# Reading a nanobody interface on a spore coat protein

The target was a spore coat protein from Bacillales: MTTLPAVDLGIMAEHLSAHKGVINKLEVYQANVTNTVLKDIIILQTNMMRAHVRIMLAFINPDDSGYIEVPDLNDYLRTNNHKGMKEQGSNVNNQWIALEAHTTAKCMSNENYFSALMMKDQNVRNAHVEMALQQLAVQEKYAAFIQEKGWTFVPHVSAHDQVNTYQYFQHMLEQ

The starting binder was a nanobody of 113 residues: QVQLVESGGGLVQPGRSLRLSCAASGYDVTDGKDAWYRQAPGKQRELVASIDKWNIRRYADSVKGRFTISRDNGKNTVYLQMNSLKPEDTAVYYCNVGDGEYWGQGTQVTVSS

Predicted structure:
């Protein structure tokens, strides 16, 4: 039996507890959104996080050995949730849920990557990097949805300020 | 009655590929953990790759990056794609499904010049 580094086990135990709460939250969100595109993103994230839980349990399982491969993000897709769906209610629930779920995905991506930096087992570390990138991909889907709905504010800098910034730094690597 | 039919073994040169198939009847391969084991002469049988019902895949260190386990739910078949074969991969390969309960008869894979 191969054992885990103490830091890897401890971090994964903390992640497992947090995942239970977040998965429950996402299930509540699924029941309270009416937009089918948004609902599909939430379902994807929920299925992905269930898979992340199973991957961590597989690392911890004393009866298992060998290299664990993280599934591709597309393996978490469900297709039958679109049948017969009707948009109900107003955008009120859709908007606040999209904004909050977007933040959840960003935070989870950051937490997984930061945890990977502390982990000592190469397979555990690599899996957490992959899981962080999967949350990043999910947050990009939320961001695209939010932008398409017009629920974001993204002002741009002036050309003047951008040129000034370039000019200030352009020679920083000289001598 | 659960039956497993393994195929795809044979003699190949080093660096070549083979694909092993394990067609199951009487058992849905998605209901549990499916695996490929191998046993070389004079050695203990060892796990090569496994895929559980959640599609989490495990590989022996000696084959990671070269072998891929998969299944086709429509054909109720478990596969082992073996790339970049080495003489050390020479063994009888066994399909195992149903969380260890059902074993195939084995198929010989021989990698030599």
């Amino acid at each position: 039996m191969t054992t885990l580094p103490a830091v890897d086990l401890g971090i994964m135990a903390e992640h497992l507890s947090a995942h239970k709460g977040v998965i429950n939250k996402l299930e509540v969100y699924q029941a309270n959104v009416t937009n089918t595109v948004l609902k599909d993103i939430i379902i994807l994230q929920t299925n992905m996080m269930r898979a992340h839980v199973r991957i961590m349990l597989a690392f911890i399982n004393p009866d298992d050995s060998g290299y664990i491969e993280v599934p591709d993000l597309n393996d978490y897709l469900r297709t039958n949730n679109h049948k017969g769906m009707k948009e109900q209610g107003s955008n009120v629930n859709n908007q606040w849920i999209a904004l909050e779920a977007h933040t959840t995905a960003k935070c989870m991506s950051n937490e997984n990557y930061f945890s990977a930096l502390m982990m000592k087992d190469q397979n555990v570390r690599n899996a957490h990097v992959e899981m962080a990138l999967q949350q990043l991909a999910v947050q990009e889907k939320y961001a695209a949805f939010i932008q398409e709905k017009g629920w974001t504010f993204v002002p741009h800098v002036s050309a003047h300020d951008q040129v000034n910034t370039y000019q200030y730094f352009q020679h920083m690597l000289e001598q | 009655q659960v039956q497993l039919v393994e195929s795809g073994g044979g003699l190949v040169q080093p660096g070549r590929s083979l694909r092993l198939s394990c067609a199951a009847s009487g058992y849905d391969v998605t209901d549990g953990k499916d695996a490929w084991y191998r046993q070389a002469p004079g050695k203990q049988r060892e796990l090569v790759a496994s895929i559980d019902k959640w599609n989490i895949r495990r590989y022996a260190d000696s084959v990671k990056g070269r072998f891929t386990i998969s299944r086709d739910n429509g054909k109720n078949t478990v596969y082992l794609q073996m790339n970049s074969l080495k003489p050390e991969d020479t063994a009888v390969y066994y399909c195992n499904v149903g969380d260890g309960e059902y074993w195939g008869q084995g198929t010989q894979v021989t990698v030599s010049s």

Residues are numbered sequentially along each chain, not by an antibody scheme. The site combined a helical surface around target R54, a strand from Y67 to E69, and a loop from D64 to G66.

The binder initially met it mostly through CDR2. Binder W54 and I56 lay against the helix, while the backbones of R57 and Y59 hydrogen-bonded to the strand. Binder R58 and the CDR1 residue K33 formed salt bridges with target D64, and framework K64 rested on target Y67.

Nothing was measured in a lab: the structures were predicted, and each effect was judged from the computed interface. Every round started from the best design so far and was compared with it.

## The strand edge of CDR2

Round 1 made the substitution Y59→E, and predicted binding was greatly reduced. The tyrosine had lain against target E69 while its backbone bonded to target Y67. The variant had no reliable pose, so repulsion between the two glutamates was only a plausible explanation.

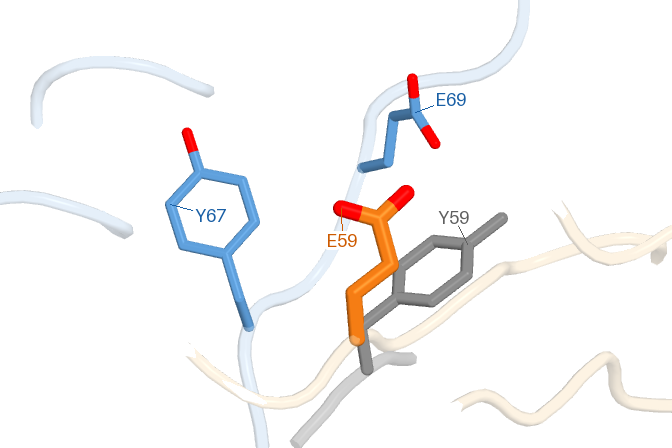
Y59→E near target Y67 and E69, with the old side chain gray, the new one orange and target residues blue. These views use one predicted model apiece and draw its polar contacts as dashes; the text follows the consensus of the predictions, so the two can differ.

In round 2, R58→H/Y59→R also ranked far lower and could not be placed with confidence. Besides its salt bridge, binder R58 had donated hydrogen bonds to the backbone of target A58, S65 and G66. Histidine, shorter and mostly neutral, probably could not do the same, although the two substitutions were not separated.

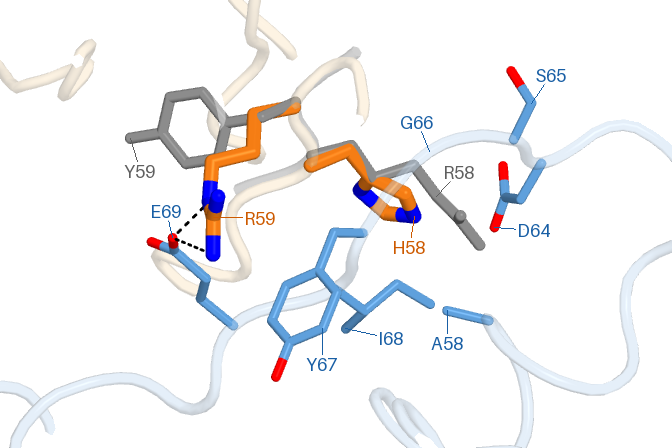
R58→H/Y59→R beside target A58 and the stretch from D64 to E69.

## The approach to target R54

With D52→K in round 3, the nanobody was predicted to bind much more tightly and became the best design so far. Neither side chain touched the target consistently, but the pose shifted. Binder W54 gained contact with target N47 and R50, binder K33 lost its salt bridge, and binder K53 came close to the similarly charged target R54. The new seating may have helped, but the contacts did not show why lysine produced it.

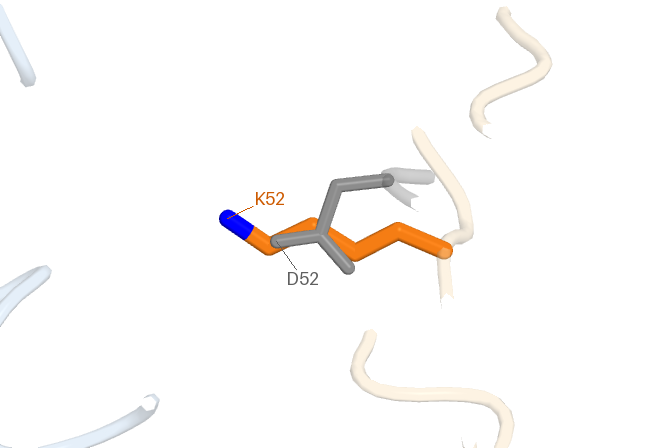
D52→K, with no target residue near enough to be drawn.

Round 4 introduced K53→E/G98→K, which improved predicted binding and was carried forward. Position 53 went from a positive charge beside target R54 to a salt bridge with it. Position 98, in CDR3, made no lasting contact before or after. Turning repulsion into attraction was the likelier cause, though neither substitution was tested alone.

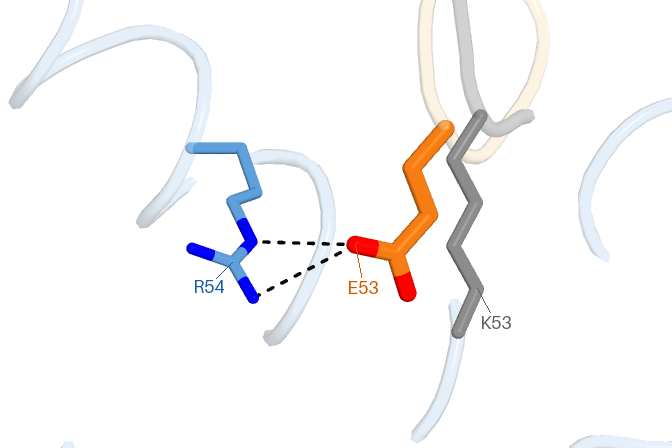
K53→E next to target R54.

## The CDR2 turn and the adjoining strand

The round 5 variant, N55→L/I56→T, was expected to be a much weaker binder. Binder N55 had hydrogen-bonded to target D75, and I56 had nestled among target A51, R54, I55 and P71. No dependable pose emerged, but the chemistry suggested a double mismatch: leucine cannot make that hydrogen bond, and threonine brings a hydroxyl to a largely nonpolar patch.

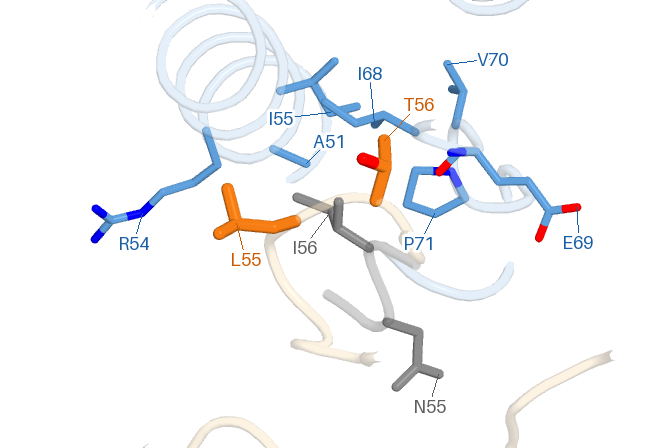
N55→L/I56→T laid onto the earlier design's pose, with target residues including A51, R54, I55 and P71.

Round 6 tried W54→Y/N55→H, and the design ranked lower. Tyrosine kept the tryptophan's contacts with target N47, A51 and Y76 and added R50, while histidine preserved the hydrogen bond to target D75. The contacts therefore did not explain the drop, though the smaller aromatic ring may have fitted less closely.

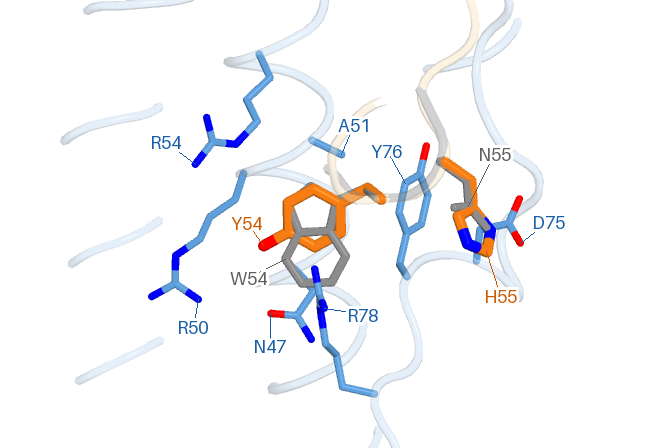
W54→Y/N55→H among target N47, R50, A51, D75 and Y76.

After R58→V/Y59→R in round 7, predicted binding was essentially unchanged, and the pair was not adopted. Valine gave up the arginine's hydrogen bonds and salt bridge, settling against target G66 and I68. Meanwhile, binder R59 kept the backbone bond to target Y67 and formed a salt bridge with E69, and binder K52 picked up target D64. These gains may have offset the losses, so R58 was not indispensable in every setting.

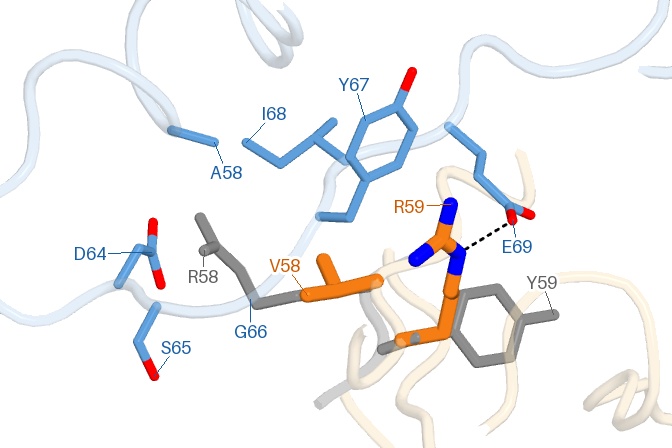
R58→V/Y59→R beside target D64, G66, Y67, I68 and E69.

## CDR1 and the neighbouring CDR2 face

Round 8 combined T30→E/D31→Y/G32→K/K52→E, giving a design predicted to bind more tightly, which became the best design so far. Binder E52 formed a salt bridge with target R54, where lysine had held no stable contact. None of the new CDR1 residues engaged the target consistently. The salt bridge from binder D31 to target R78 disappeared, as did the packing of binder R57 against target E69.

A second carboxylate at target R54 was a reasonable explanation, but it was not isolated. Since the original aspartate had made no such bridge, glutamate's extra reach or the altered surroundings may have mattered.

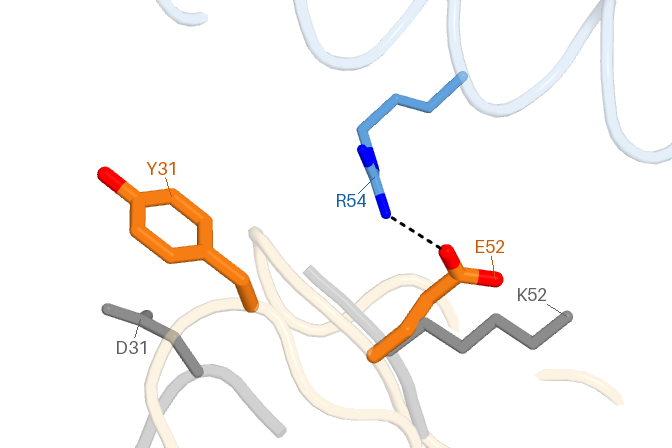
D31→Y/K52→E near target R54, with the old binder laid onto the new pose.

In round 9, E53→W/W54→L/R58→H/Y59→T sharply reduced predicted binding and left the pose uncertain. Binder E53 had been bridging target R54 and R78, and W54 had covered target N47, A51, Y76 and R78. The variant removed that charge, that broad ring and the arginine facing target D64 all at once, so no single loss could be blamed.

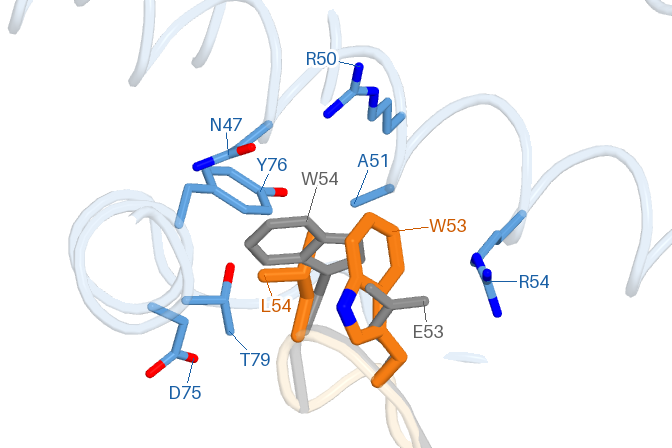
E53→W/W54→L with target residues including N47, A51, R54 and Y76.

## The hydrophobic patch and the acidic loop

Round 10 brought I56→V/R58→D, and the variant ranked far lower. Valine, one carbon smaller, still touched target I55 and P71 but no longer A51 or R54. Aspartate found a hydrogen bond to the backbone of target Y67, yet put a negative charge near target D64 in place of a salt bridge. Thinner packing and repulsion could both have contributed.

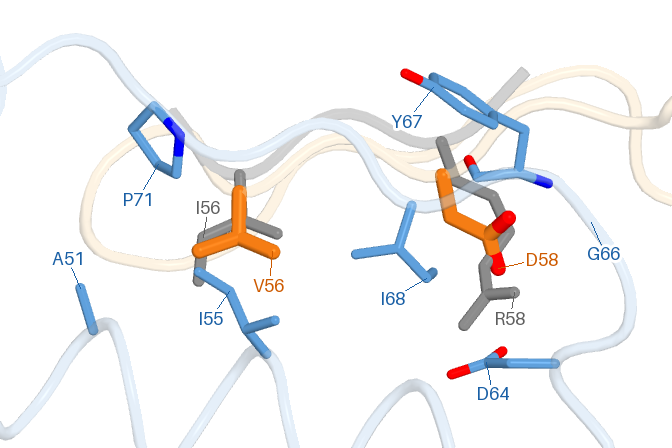
I56→V/R58→D near target A51, I55, D64, Y67 and P71.

A much weaker binder was also expected from E52→W/W54→L/R57→N/R58→M in round 11. No trustworthy pose was available. Tryptophan and methionine could not replace the salt bridges to target R54 and D64, and leucine offered less surface than the ring it replaced, so several supports were probably lost together.

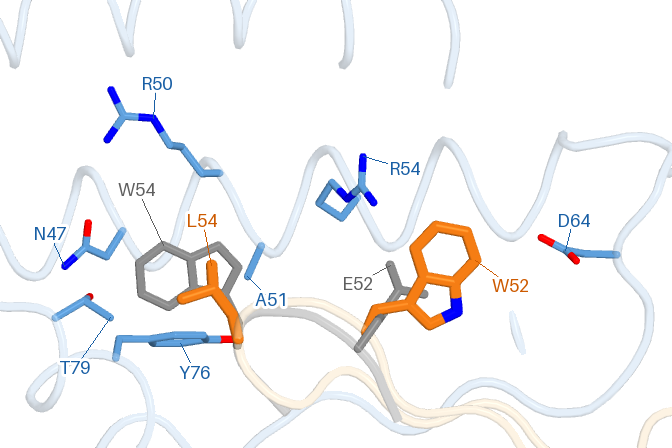
E52→W/W54→L with target residues including N47, A51, R54, D64 and Y76.

For round 12, W54→M/N55→D/I56→V/R57→F, predicted binding fell steeply, again without a settled pose. Two nonpolar side chains that had lain against the target helix became smaller. Aspartate also put a negative charge where asparagine had bonded to target D75, a likely but unproven source of repulsion.

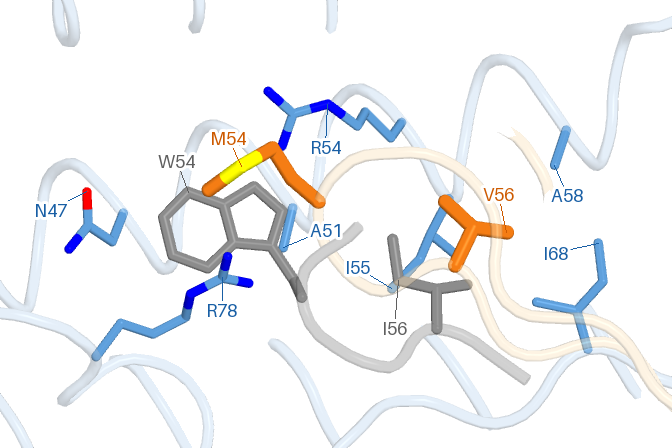
W54→M/I56→V with target residues including N47, A51, R54 and I55.

## Around target E69 and D75

Round 13 made the single substitution R57→N, and the nanobody was predicted to bind much more weakly. Asparagine kept the backbone hydrogen bond to target E69 and even added another hydrogen bond to that residue. Elsewhere, however, binder E52 lost its salt bridge with target R54. The local contacts did not account for the result. Arginine may have helped to position the loop, or offered a favourable charge near this acidic surface.

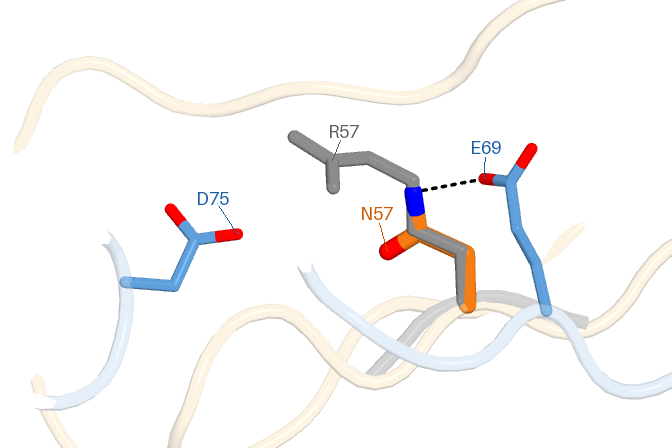
R57→N near target E69 and D75.

In round 14, N55→H/I56→T ranked far lower, with no convincing pose. Histidine had been able to bond to target D75 in round 6, whereas threonine had also featured in the steep drop of round 5. This cast suspicion on losing the isoleucine's nonpolar packing, though I56→T was never tested alone.

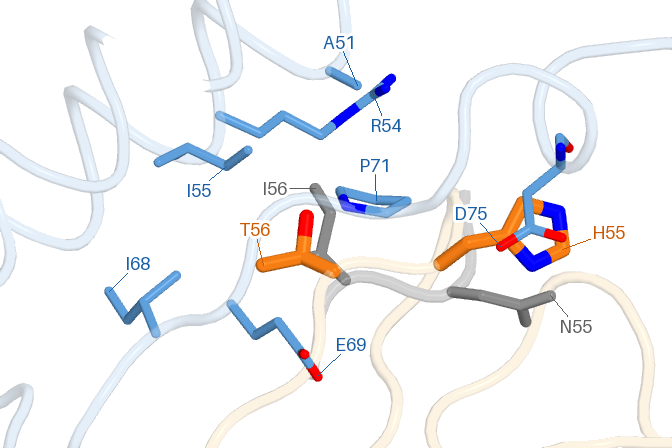
N55→H/I56→T with target residues including A51, I55, P71 and D75.

Predicted binding was greatly reduced by R57→N/Y59→I in round 15. Both backbone bonds to the target strand survived, and binder E30 gained a salt bridge with target R78. However, binder E52 let go of target R54, and both E53 and W54 lost target R78. R57→N alone had already caused a large drop, so the effect of the isoleucine remained unclear.

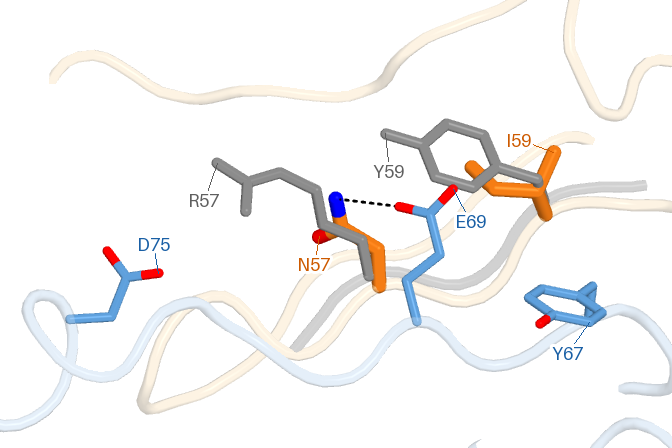
R57→N/Y59→I near target Y67, E69 and D75.

## The basic patch and its neighbours

Round 16 tested E53→I/I56→M/R57→K/R58→M, which was expected to be a weaker binder. Binder I53 touched target R54 and T79 without the former salt bridges, and M56 kept target R54 and I55 but lost A51 and P71. Binder K57 retained the backbone bond to target E69, while M58 lay against target D64 and I68 without polar bonds. Binder W54 also lost target R78. Nonpolar contact apparently did not make up for the missing charge pairs and altered fit.

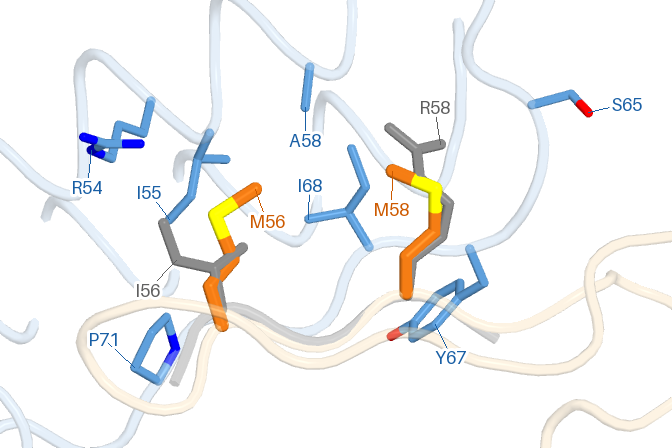
I56→M/R58→M with target residues including R54, I55, S65, I68 and P71.

With E30→S/K33→I/E52→R/E53→K in round 17, the design was predicted to bind much more weakly. The two CDR1 positions had little or no contact before or after. Binder R52 only grazed target A58, K53 put a positive charge beside target R54, and W54 lost target R78. Reversing the acidic pair removed its salt bridges and was the most likely cause.

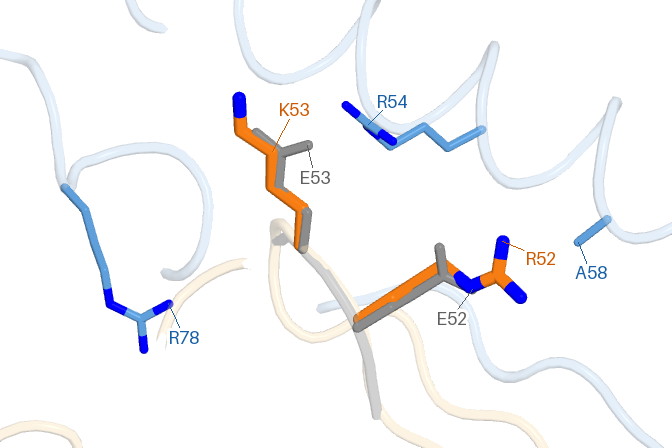
E52→R/E53→K near target R54, A58 and R78.

## The assembled interface

The best design overall came from round 8: QVQLVESGGGLVQPGRSLRLSCAASGYDVEYKKDAWYRQAPGKQRELVASIEEWNIRRYADSVKGRFTISRDNGKNTVYLQMNSLKPEDTAVYYCNVKDGEYWGQGTQVTVSS

It differed from the start by T30→E/D31→Y/G32→K/D52→E/K53→E/G98→K, had a confidently modelled interface, and ranked far higher.

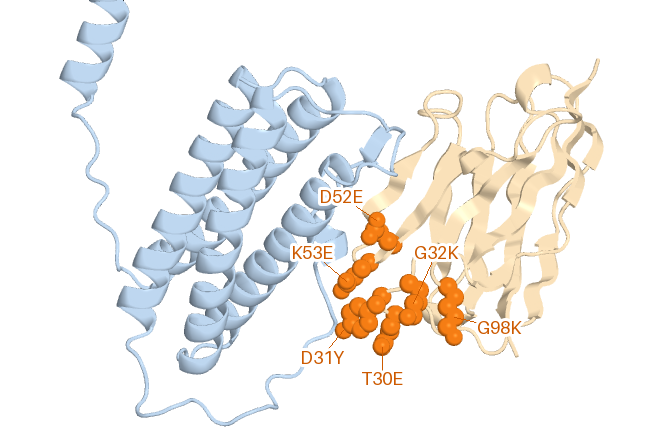
The whole final complex, with the target pale blue, the binder pale orange and side chains that differ from the start as orange spheres.

The predictions favoured a binder that carried the interface on CDR2, from positions 52 to 59. Glutamates at 52 and 53 suited target R54, with E53 also reaching R78. A broad tryptophan at 54 covered target N47, A51 and Y76, asparagine at 55 bonded to target D75, and isoleucine at 56 filled the patch at target A51, I55 and P71.

Along the target strand, the predictions favoured arginine at 57 and tyrosine at 59, whose backbones bonded to target E69 and Y67, with framework K64 resting on Y67. Arginine at 58 suited target D64 and the nearby backbone carbonyls, although valine there together with arginine at 59 did about as well.

They argued against asparagine at 57 and glutamate at 59, each tested alone. Combined substitutions also suggested avoiding positive charge facing target R54, negative charge beside target D64 or D75, and smaller or more polar side chains at binder positions 54 and 56.